The target was a YhbY family putative RNA-binding protein from Bombilactobacillus: MLNKQQQRFLKKRAQKLPASLQIGKNGLAVTNLEQLQQQLNNQELVKVSVLQNAIVSPIDVITAVQNFDRRILKIQAIGRVIVFYKRAPQKAKRNLSLEVDQIR

The starting nanobody, numbered sequentially along its chain, was: QVKLEESGGGLVQAGGSLRLSCAASGSISSIYGIGWFRQAPGKEREFVADIRMKDGDTYYADSVKGRFTIYRDNYKNTVYLQMNSLKPEDTAVYYCNAFVLREVKLYWGQGTQVTVSS

Predicted starting complex, target first:
């Protein structure tokens, strides 16, 4: 669980992050969940855009992601843009999470 | 398709206990996990606990760990949430949720009110 300072740090880091995954009119598929997990396993912070014509809501995306991988945390949801965070399972990929761990 | 029927909510004093039930019917073999979410007025819906149907593995939010226990009755396809040492901050509408991974499909119960008085 992240404290308020750690959440604030991640929100600030996400400000300039481009959306690297988009959920569109085809909805949310297992492949989207797997792609998100792969990106998080490598870079630990991912911005997802739920396009305006999507058949799923942002809250449904958040819930499905959390059900899929319990280690994925929602950091921010503003409108149709969601920021997710996950500590990488491979220690060699842990860059952002090491910075987060230094924050009290 | 999956249908969820919740029961067990109510009013209880702080320190008390309640048990919520979520009875699943329909395509039960397709369910990846069943869990509970809760939502207090003016707050976001938050995760409480879940159980994976394949191996019975459980996971809890930090705020309920040690006080709440999720378990299932395999013969009745019912998932229970035993809530002990209840606090006023546990007051919320509790929702049962089933996730079918293959379809990436969410099923929700109707919600049951839990009110914890001081």
């Amino acid at each position: 669980m992240l404290n308020k300072q750690q959440q604030r740090f991640l929100k600030k880091r996400a400000q300039k992050l481009p959306a690297s995954l988009q959920i569109g009119k085809n909805g949310l598929a297992v492949t989207n969940l797997e792609q998100l997990q792969q990106q998080l396993n490598n870079q630990e912070l991912v911005k997802v855009s739920v396009l305006q014509n999507a058949i799923v809501s942002p809250i449904d995306v958040i819930t499905a992601v959390q059900n899929f991988d319990r280690r994925i945390l929602k950091i921010q949801a503003i409108g149709r843009v969601i920021v997710f965070y996950k500590r990488a399972p491979q220690k060699a990929k842990r860059n952002l999470s090491l910075e987060v761990d230094q924050i009290r | 398709q999956v249908k969820l029927e919740e029961s067990g909510g109510g009013l209880v004093q702080a320190g008390g206990s309640l048990r919520l039930s979520c009875a699943a019917s329909g395509s039960i073999s397709s369910i990846y996990g069943i869990g509970w979410f809760r939502q207090a007025p003016g707050k976001e819906r938050e995760f409480v606990a879940d159980i994976r149907m394949k191996d019975g593995d459980t996971y809890y939010a930090d705020s309920v760990k040690g006080r709440f226990t999720i378990y299932r009755d395999n013969y009745k396809n019912t998932v229970y949430l035993q809530m002990n040492s209840l606090k006023p901050e546990d007051t919320a509408v509790y929702y049962c949720n089933a996730f079918v991974l293959r379809e990436v499909k969410l099923y929700w119960g109707q919600g049951t009110q839990v009110t914890v008085s001081s």

All structures and effects described here came from a prediction model, and real binding may differ.

## Variant 1: positions 51 and 52

The replacements I51→D and R52→H in CDR2 left predicted affinity about level with the starting design, which remained the baseline. Binder I51 had only grazed target R70, and aspartate made no lasting contact. Histidine kept R52's hydrogen bond to the target's N67 backbone, while losing both the packing and the like-charge pairing with R70, effects that may have offset each other.

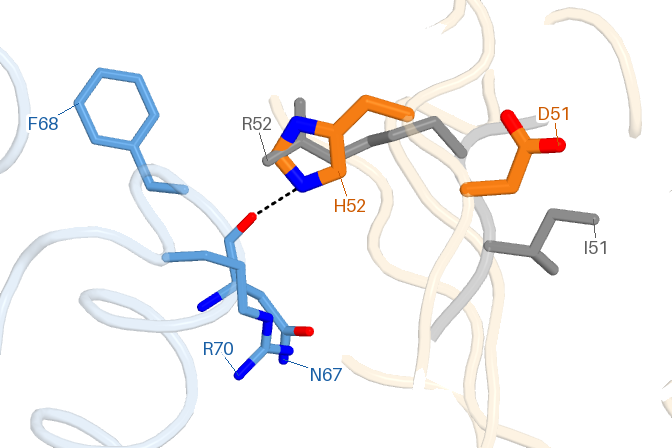
R52→H and I51→D near target N67, F68 and R70, with old side chains gray, new ones orange and target residues blue. In every panel, a dashed line is a polar contact in that particular model; a bond that most other predictions lack is treated as absent in the text.

## Variant 2: positions 50 and 99

With D50→N in CDR2 and F99→I in CDR3, predicted affinity decreased sharply. Binder D50 had formed a salt bridge with target R70, which neutral asparagine cannot do, and F99 had rested against target A64, N67 and F68. The variant had no reliable pose, and neither replacement could be blamed alone.

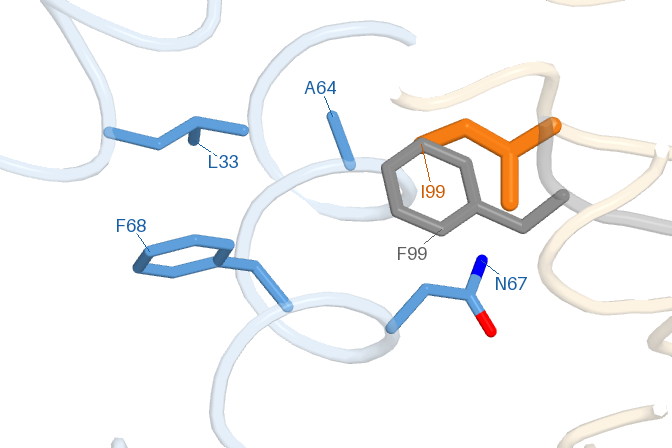
F99→I with target L33, A64, N67 and F68.

## Variant 3: position 104

V104→Y in CDR3 scored far below the baseline. The valine had nestled against the target's L28, A29, V30 and L33, a nonpolar patch where a loop meets a helix. No dependable pose emerged with tyrosine, perhaps because its ring was too large.

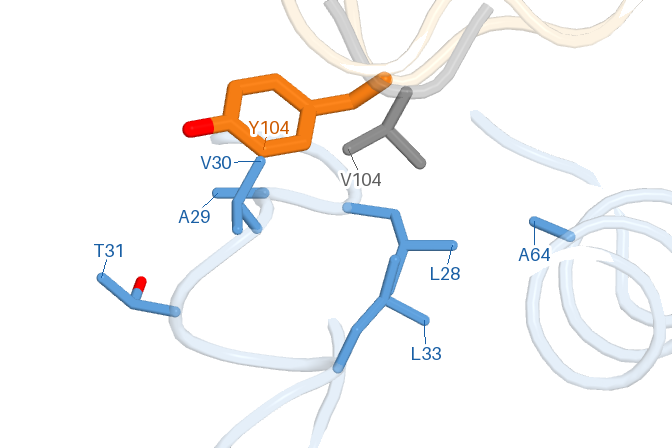
V104→Y, laid onto the earlier design's pose, with target L28, A29, V30, T31, L33 and A64.

## Variant 4: positions 97 and 101

Together, N97→F and L101→V in CDR3 made little difference to predicted affinity and were not kept. Phenylalanine gave up N97's hydrogen bond to target N67, only brushing that residue and R70. At binder position 101, valine stayed against target V30 but traded F68 for L33. Binder V104 and D62 also lost some packing, so the interface apparently tolerated modest rearrangement.

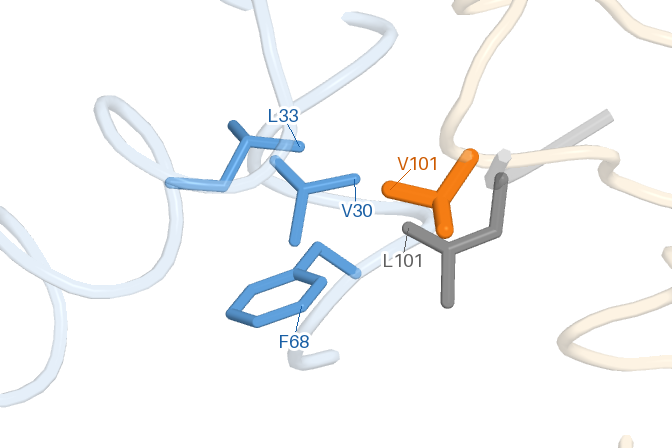
L101→V beside target V30, L33 and F68.

## Variant 5: positions 55 and 102

Predicted affinity increased with D55→N in CDR2 and R102→K in CDR3, and this variant became the baseline. Binder position 55 had no lasting target contact before or after, and lysine, like arginine, only skimmed target V30. The pair removed a negative charge, but the contacts did not explain the gain or show which replacement mattered.

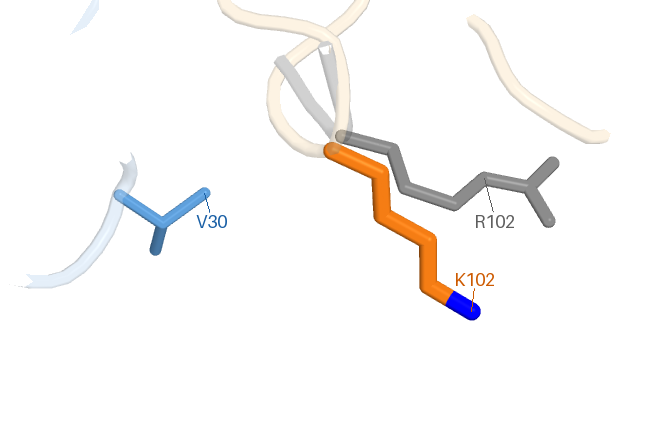
R102→K near target V30.

## Variant 6: position 32

Y32→D in CDR1 was expected to hurt considerably. The tyrosine had both leaned on target F68 and hydrogen-bonded to its backbone. The short, charged aspartate did neither, and binder F99 lost its F68 contact too. New contacts from binder R52, L106 and W108 did not compensate, suggesting that the hold on F68 mattered more.

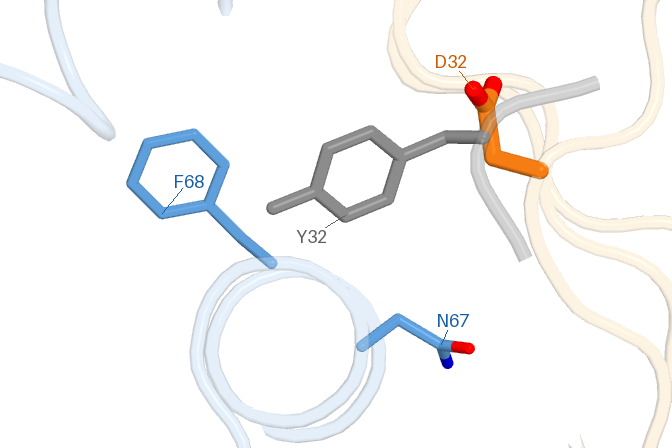
Y32→D with target N67 and F68.

## Variant 7: position 59

Y59→F in CDR2 scored about the same as the baseline and was not adopted. Removing the hydroxyl cost a hydrogen bond to target R71, but the ring still lay against R70 and now also R71. Although binder N97, V104 and L106 each lost contact with part of the target, the hydroxyl seemed dispensable.

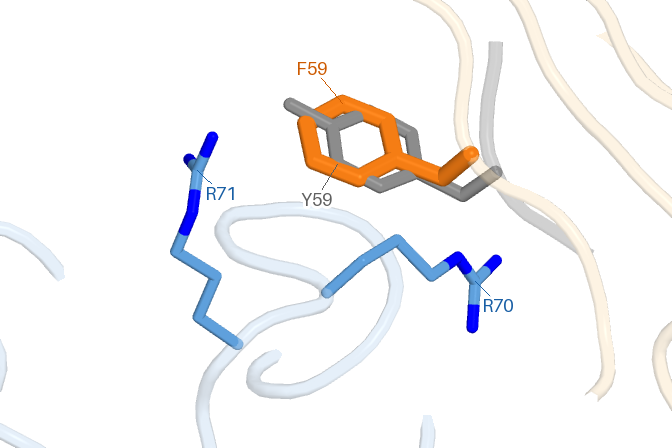
Y59→F alongside target R70 and R71.

## Variant 8: position 52

R52→N in CDR2 brought a large decrease in predicted affinity. Asparagine removed the like-charge pairing with target R70, but also the hydrogen bond to the N67 backbone, which histidine had preserved. Binder Y32 and N97 lost their hydrogen bonds as well. Asparagine was probably too short to support this polar network.

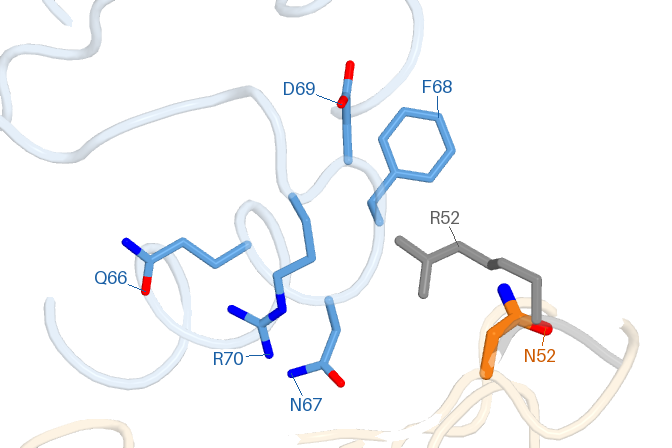
R52→N near target Q66, N67, F68, D69 and R70.

## Variant 9: position 99

The CDR3 replacement F99→W fell far below the baseline. Phenylalanine had fitted against A64, N67 and F68 on a target helix, whereas tryptophan yielded no trustworthy pose. There may have been no room for the larger ring system.

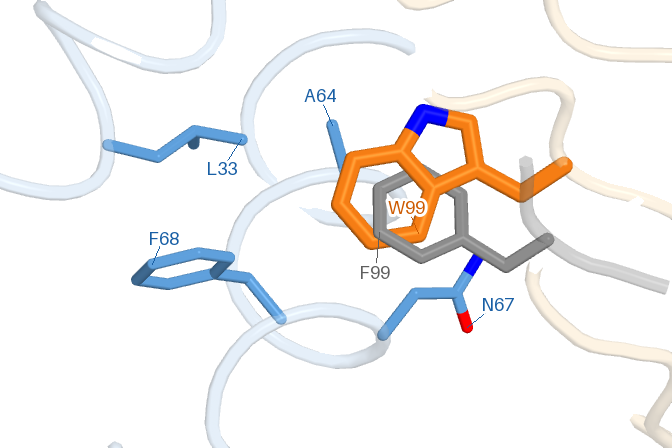
F99→W with target L33, A64, N67 and F68.

## Variant 10: position 33

G33→N in CDR1 was expected to help, and it was carried into the baseline. Glycine had made no lasting contact, but asparagine settled against target N67 and hydrogen-bonded to its backbone, plausibly filling an unused space. Binder F37 also gained packing on target T63, and binder R52 no longer sat close to the like charge of R70.

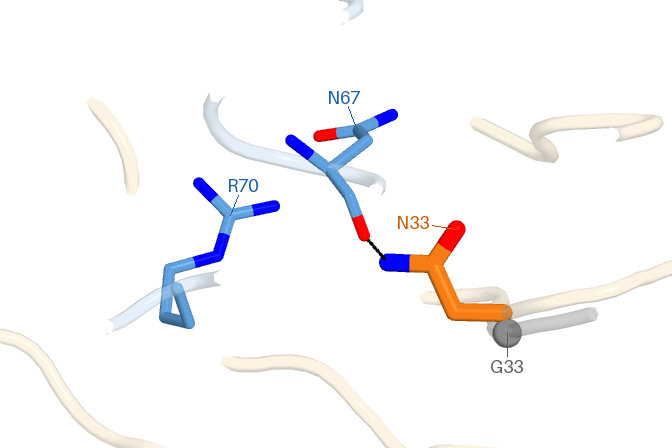
G33→N near target N67 and R70.

## Variant 11: positions 32 and 52

Combining Y32→E in CDR1 with R52→K in CDR2 decreased predicted affinity steeply. Both original residues had hydrogen-bonded to the target's F68 backbone, with Y32 also resting on that residue. Glutamate lost contact, lysine only grazed F68, and binder N33 lost its packing on N67. A new salt bridge from binder E44 to target K74 did not offset this. The result echoed Y32→D, though the two replacements could not be separated.

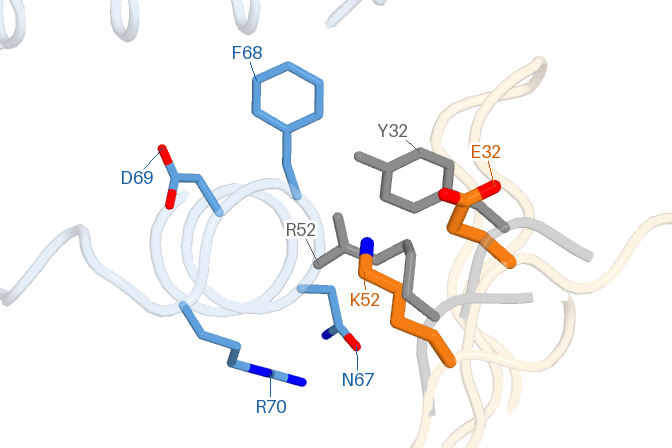
R52→K and Y32→E with target N67, F68, D69 and R70.

## Variant 12: position 99

F99→T in CDR3 scored above the baseline and took its place. Threonine exchanged the ring's packing on target A64, N67 and F68 for a hydrogen bond to N67. Binder L106 gained contact with target D60 and A64, while binder N33 lost its hydrogen bond. A compact hydroxyl-bearing side chain may have let CDR3 sit better against the helix.

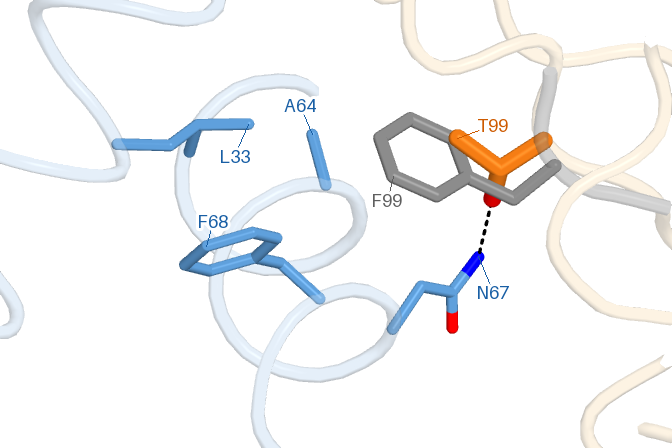
F99→T beside target L33, A64, N67 and F68.

## Variant 13: positions 52 and 101

R52→L in CDR2 and L101→W in CDR3 were jointly expected to hurt a great deal. Binder R52 had by then only brushed the target from N67 to R70, and leucine made no lasting contact. Tryptophan kept L101's contact with target F68 and added V30 and L33, while binder V104 gained a backbone hydrogen bond to target L28. These added contacts left the loss unexplained, and either replacement could have caused it.

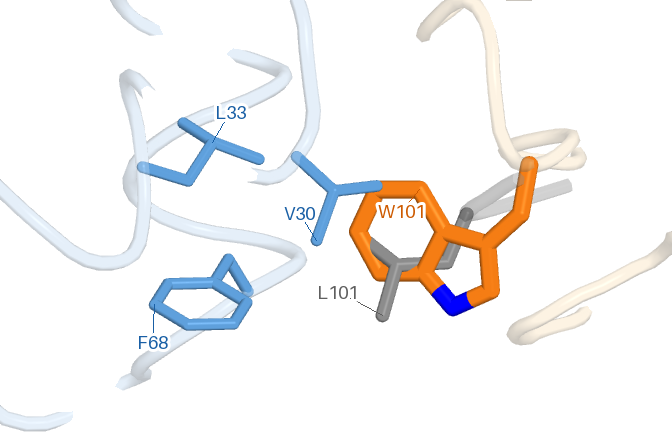
L101→W with target V30, L33 and F68.

## Variant 14: position 33

Predicted affinity decreased greatly with N33→L in the binder's CDR1. Leucine lay against target N67 just as asparagine had, so the contacts offered no explanation. A nonpolar side chain may simply have been a poor neighbor for that polar residue.

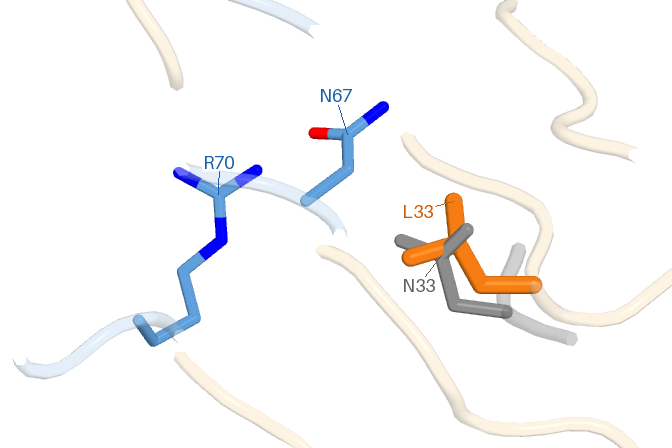
N33→L near target N67 and R70.

## Variant 15: position 33

N33→D in CDR1 scored far below the baseline. Asparagine had rested on target N67, but the similarly shaped aspartate gave no reliable pose. Aspartate adds a negative charge and lacks the amide's hydrogen-bond donor, so the site probably selected for chemistry as well as size.

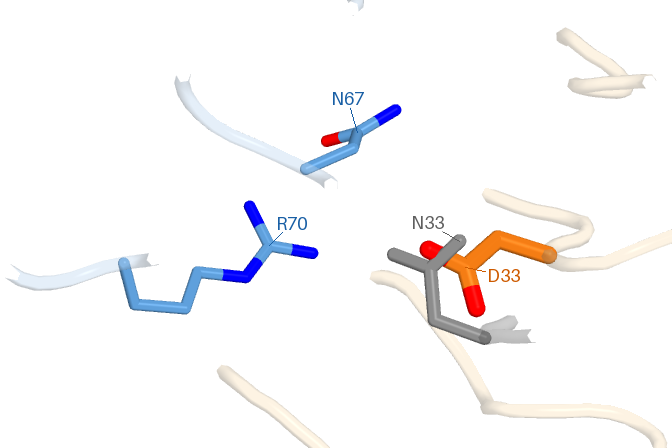
N33→D near target N67 and R70.

## Variant 16: position 99

A large decrease in predicted affinity followed T99→N in CDR3. Threonine had hydrogen-bonded to target N67, and although asparagine can also form such bonds, no dependable pose was found. Polarity alone seemed insufficient, and threonine's branched shape and hydroxyl placement may both have mattered.

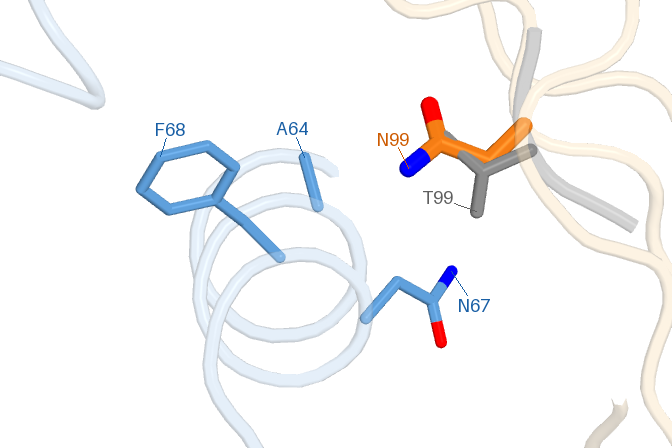
T99→N with target A64, N67 and F68.

## Variant 17: position 101

L101→D in CDR3 was expected to hurt substantially. Leucine had lain against target F68, whereas aspartate made no lasting contact. A carboxylate is costly to strip of water, which probably made it a poor match for this nonpolar surface.

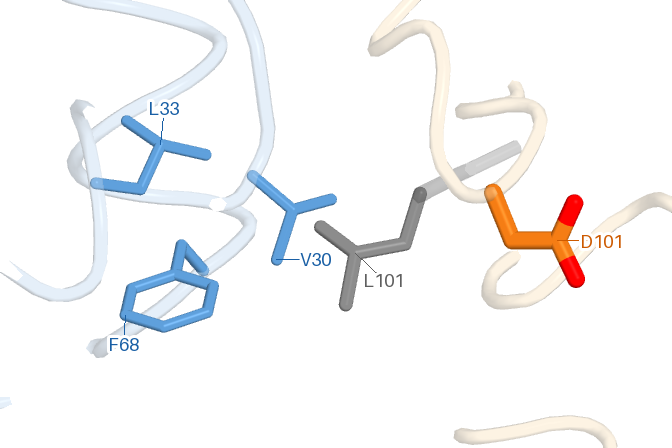
L101→D near target V30, L33 and F68.

## Variant 18: position 104

Tried on the updated baseline, V104→Y in CDR3 scored far below it. Tyrosine kept valine's contact with target L28 and reached A64, but lost A29, V30 and L33. Binder N33 and L106 also lost packing on target N67 and A64, respectively. As before, the ring seemed too bulky for the patch.

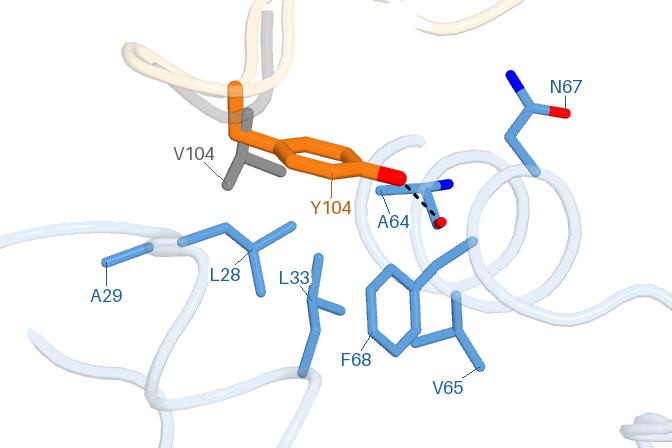
V104→Y with target L28, A29, L33, A64, V65, N67 and F68.

## What the predictions favor

The best design was variant 12, carrying G33→N, D55→N, F99→T and R102→K. It scored far above the starting design and had a confidently predicted interface.

Its sequence was: QVKLEESGGGLVQAGGSLRLSCAASGSISSIYNIGWFRQAPGKEREFVADIRMKNGDTYYADSVKGRFTIYRDNYKNTVYLQMNSLKPEDTAVYYCNATVLKEVKLYWGQGTQVTVSS

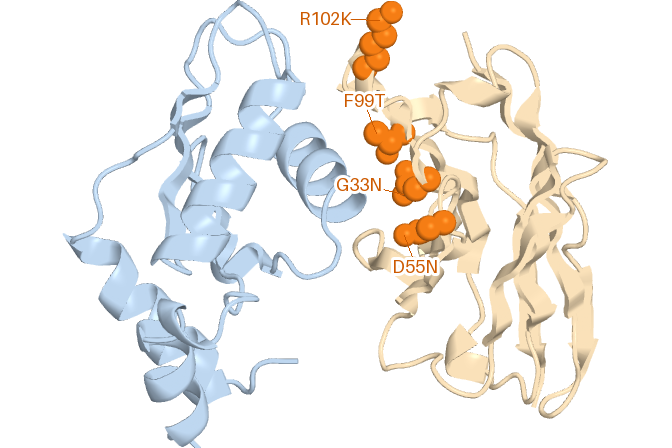
The whole final complex, with the target pale blue, the binder pale orange and side chains that differ from the start as orange spheres.

The predictions favored small, neutral polar side chains around target N67: asparagine at binder position 33 and threonine at 99. Binder N97 also hydrogen-bonded there, although a variant lacking it held level. Target F68 was best served by binder Y32, which combined packing with a backbone hydrogen bond, and by an aliphatic residue at 101. The target's L28, A29, V30 and L33 patch suited a compact valine at 104.

Around this core, binder L106, F37 and W108 covered the helix at target T63. Target R70 paired with the acidic binder D50 and the rings of F47 and Y59, where phenylalanine served about equally well. At binder position 52, the predictions favored keeping arginine, with histidine tolerated alongside I51→D.

The choices to avoid, on these predictions, were acidic residues at binder positions 32, 33 and 101, leucine at 33, asparagine at 52 or 99, and larger rings such as tryptophan at 99 or tyrosine at 104.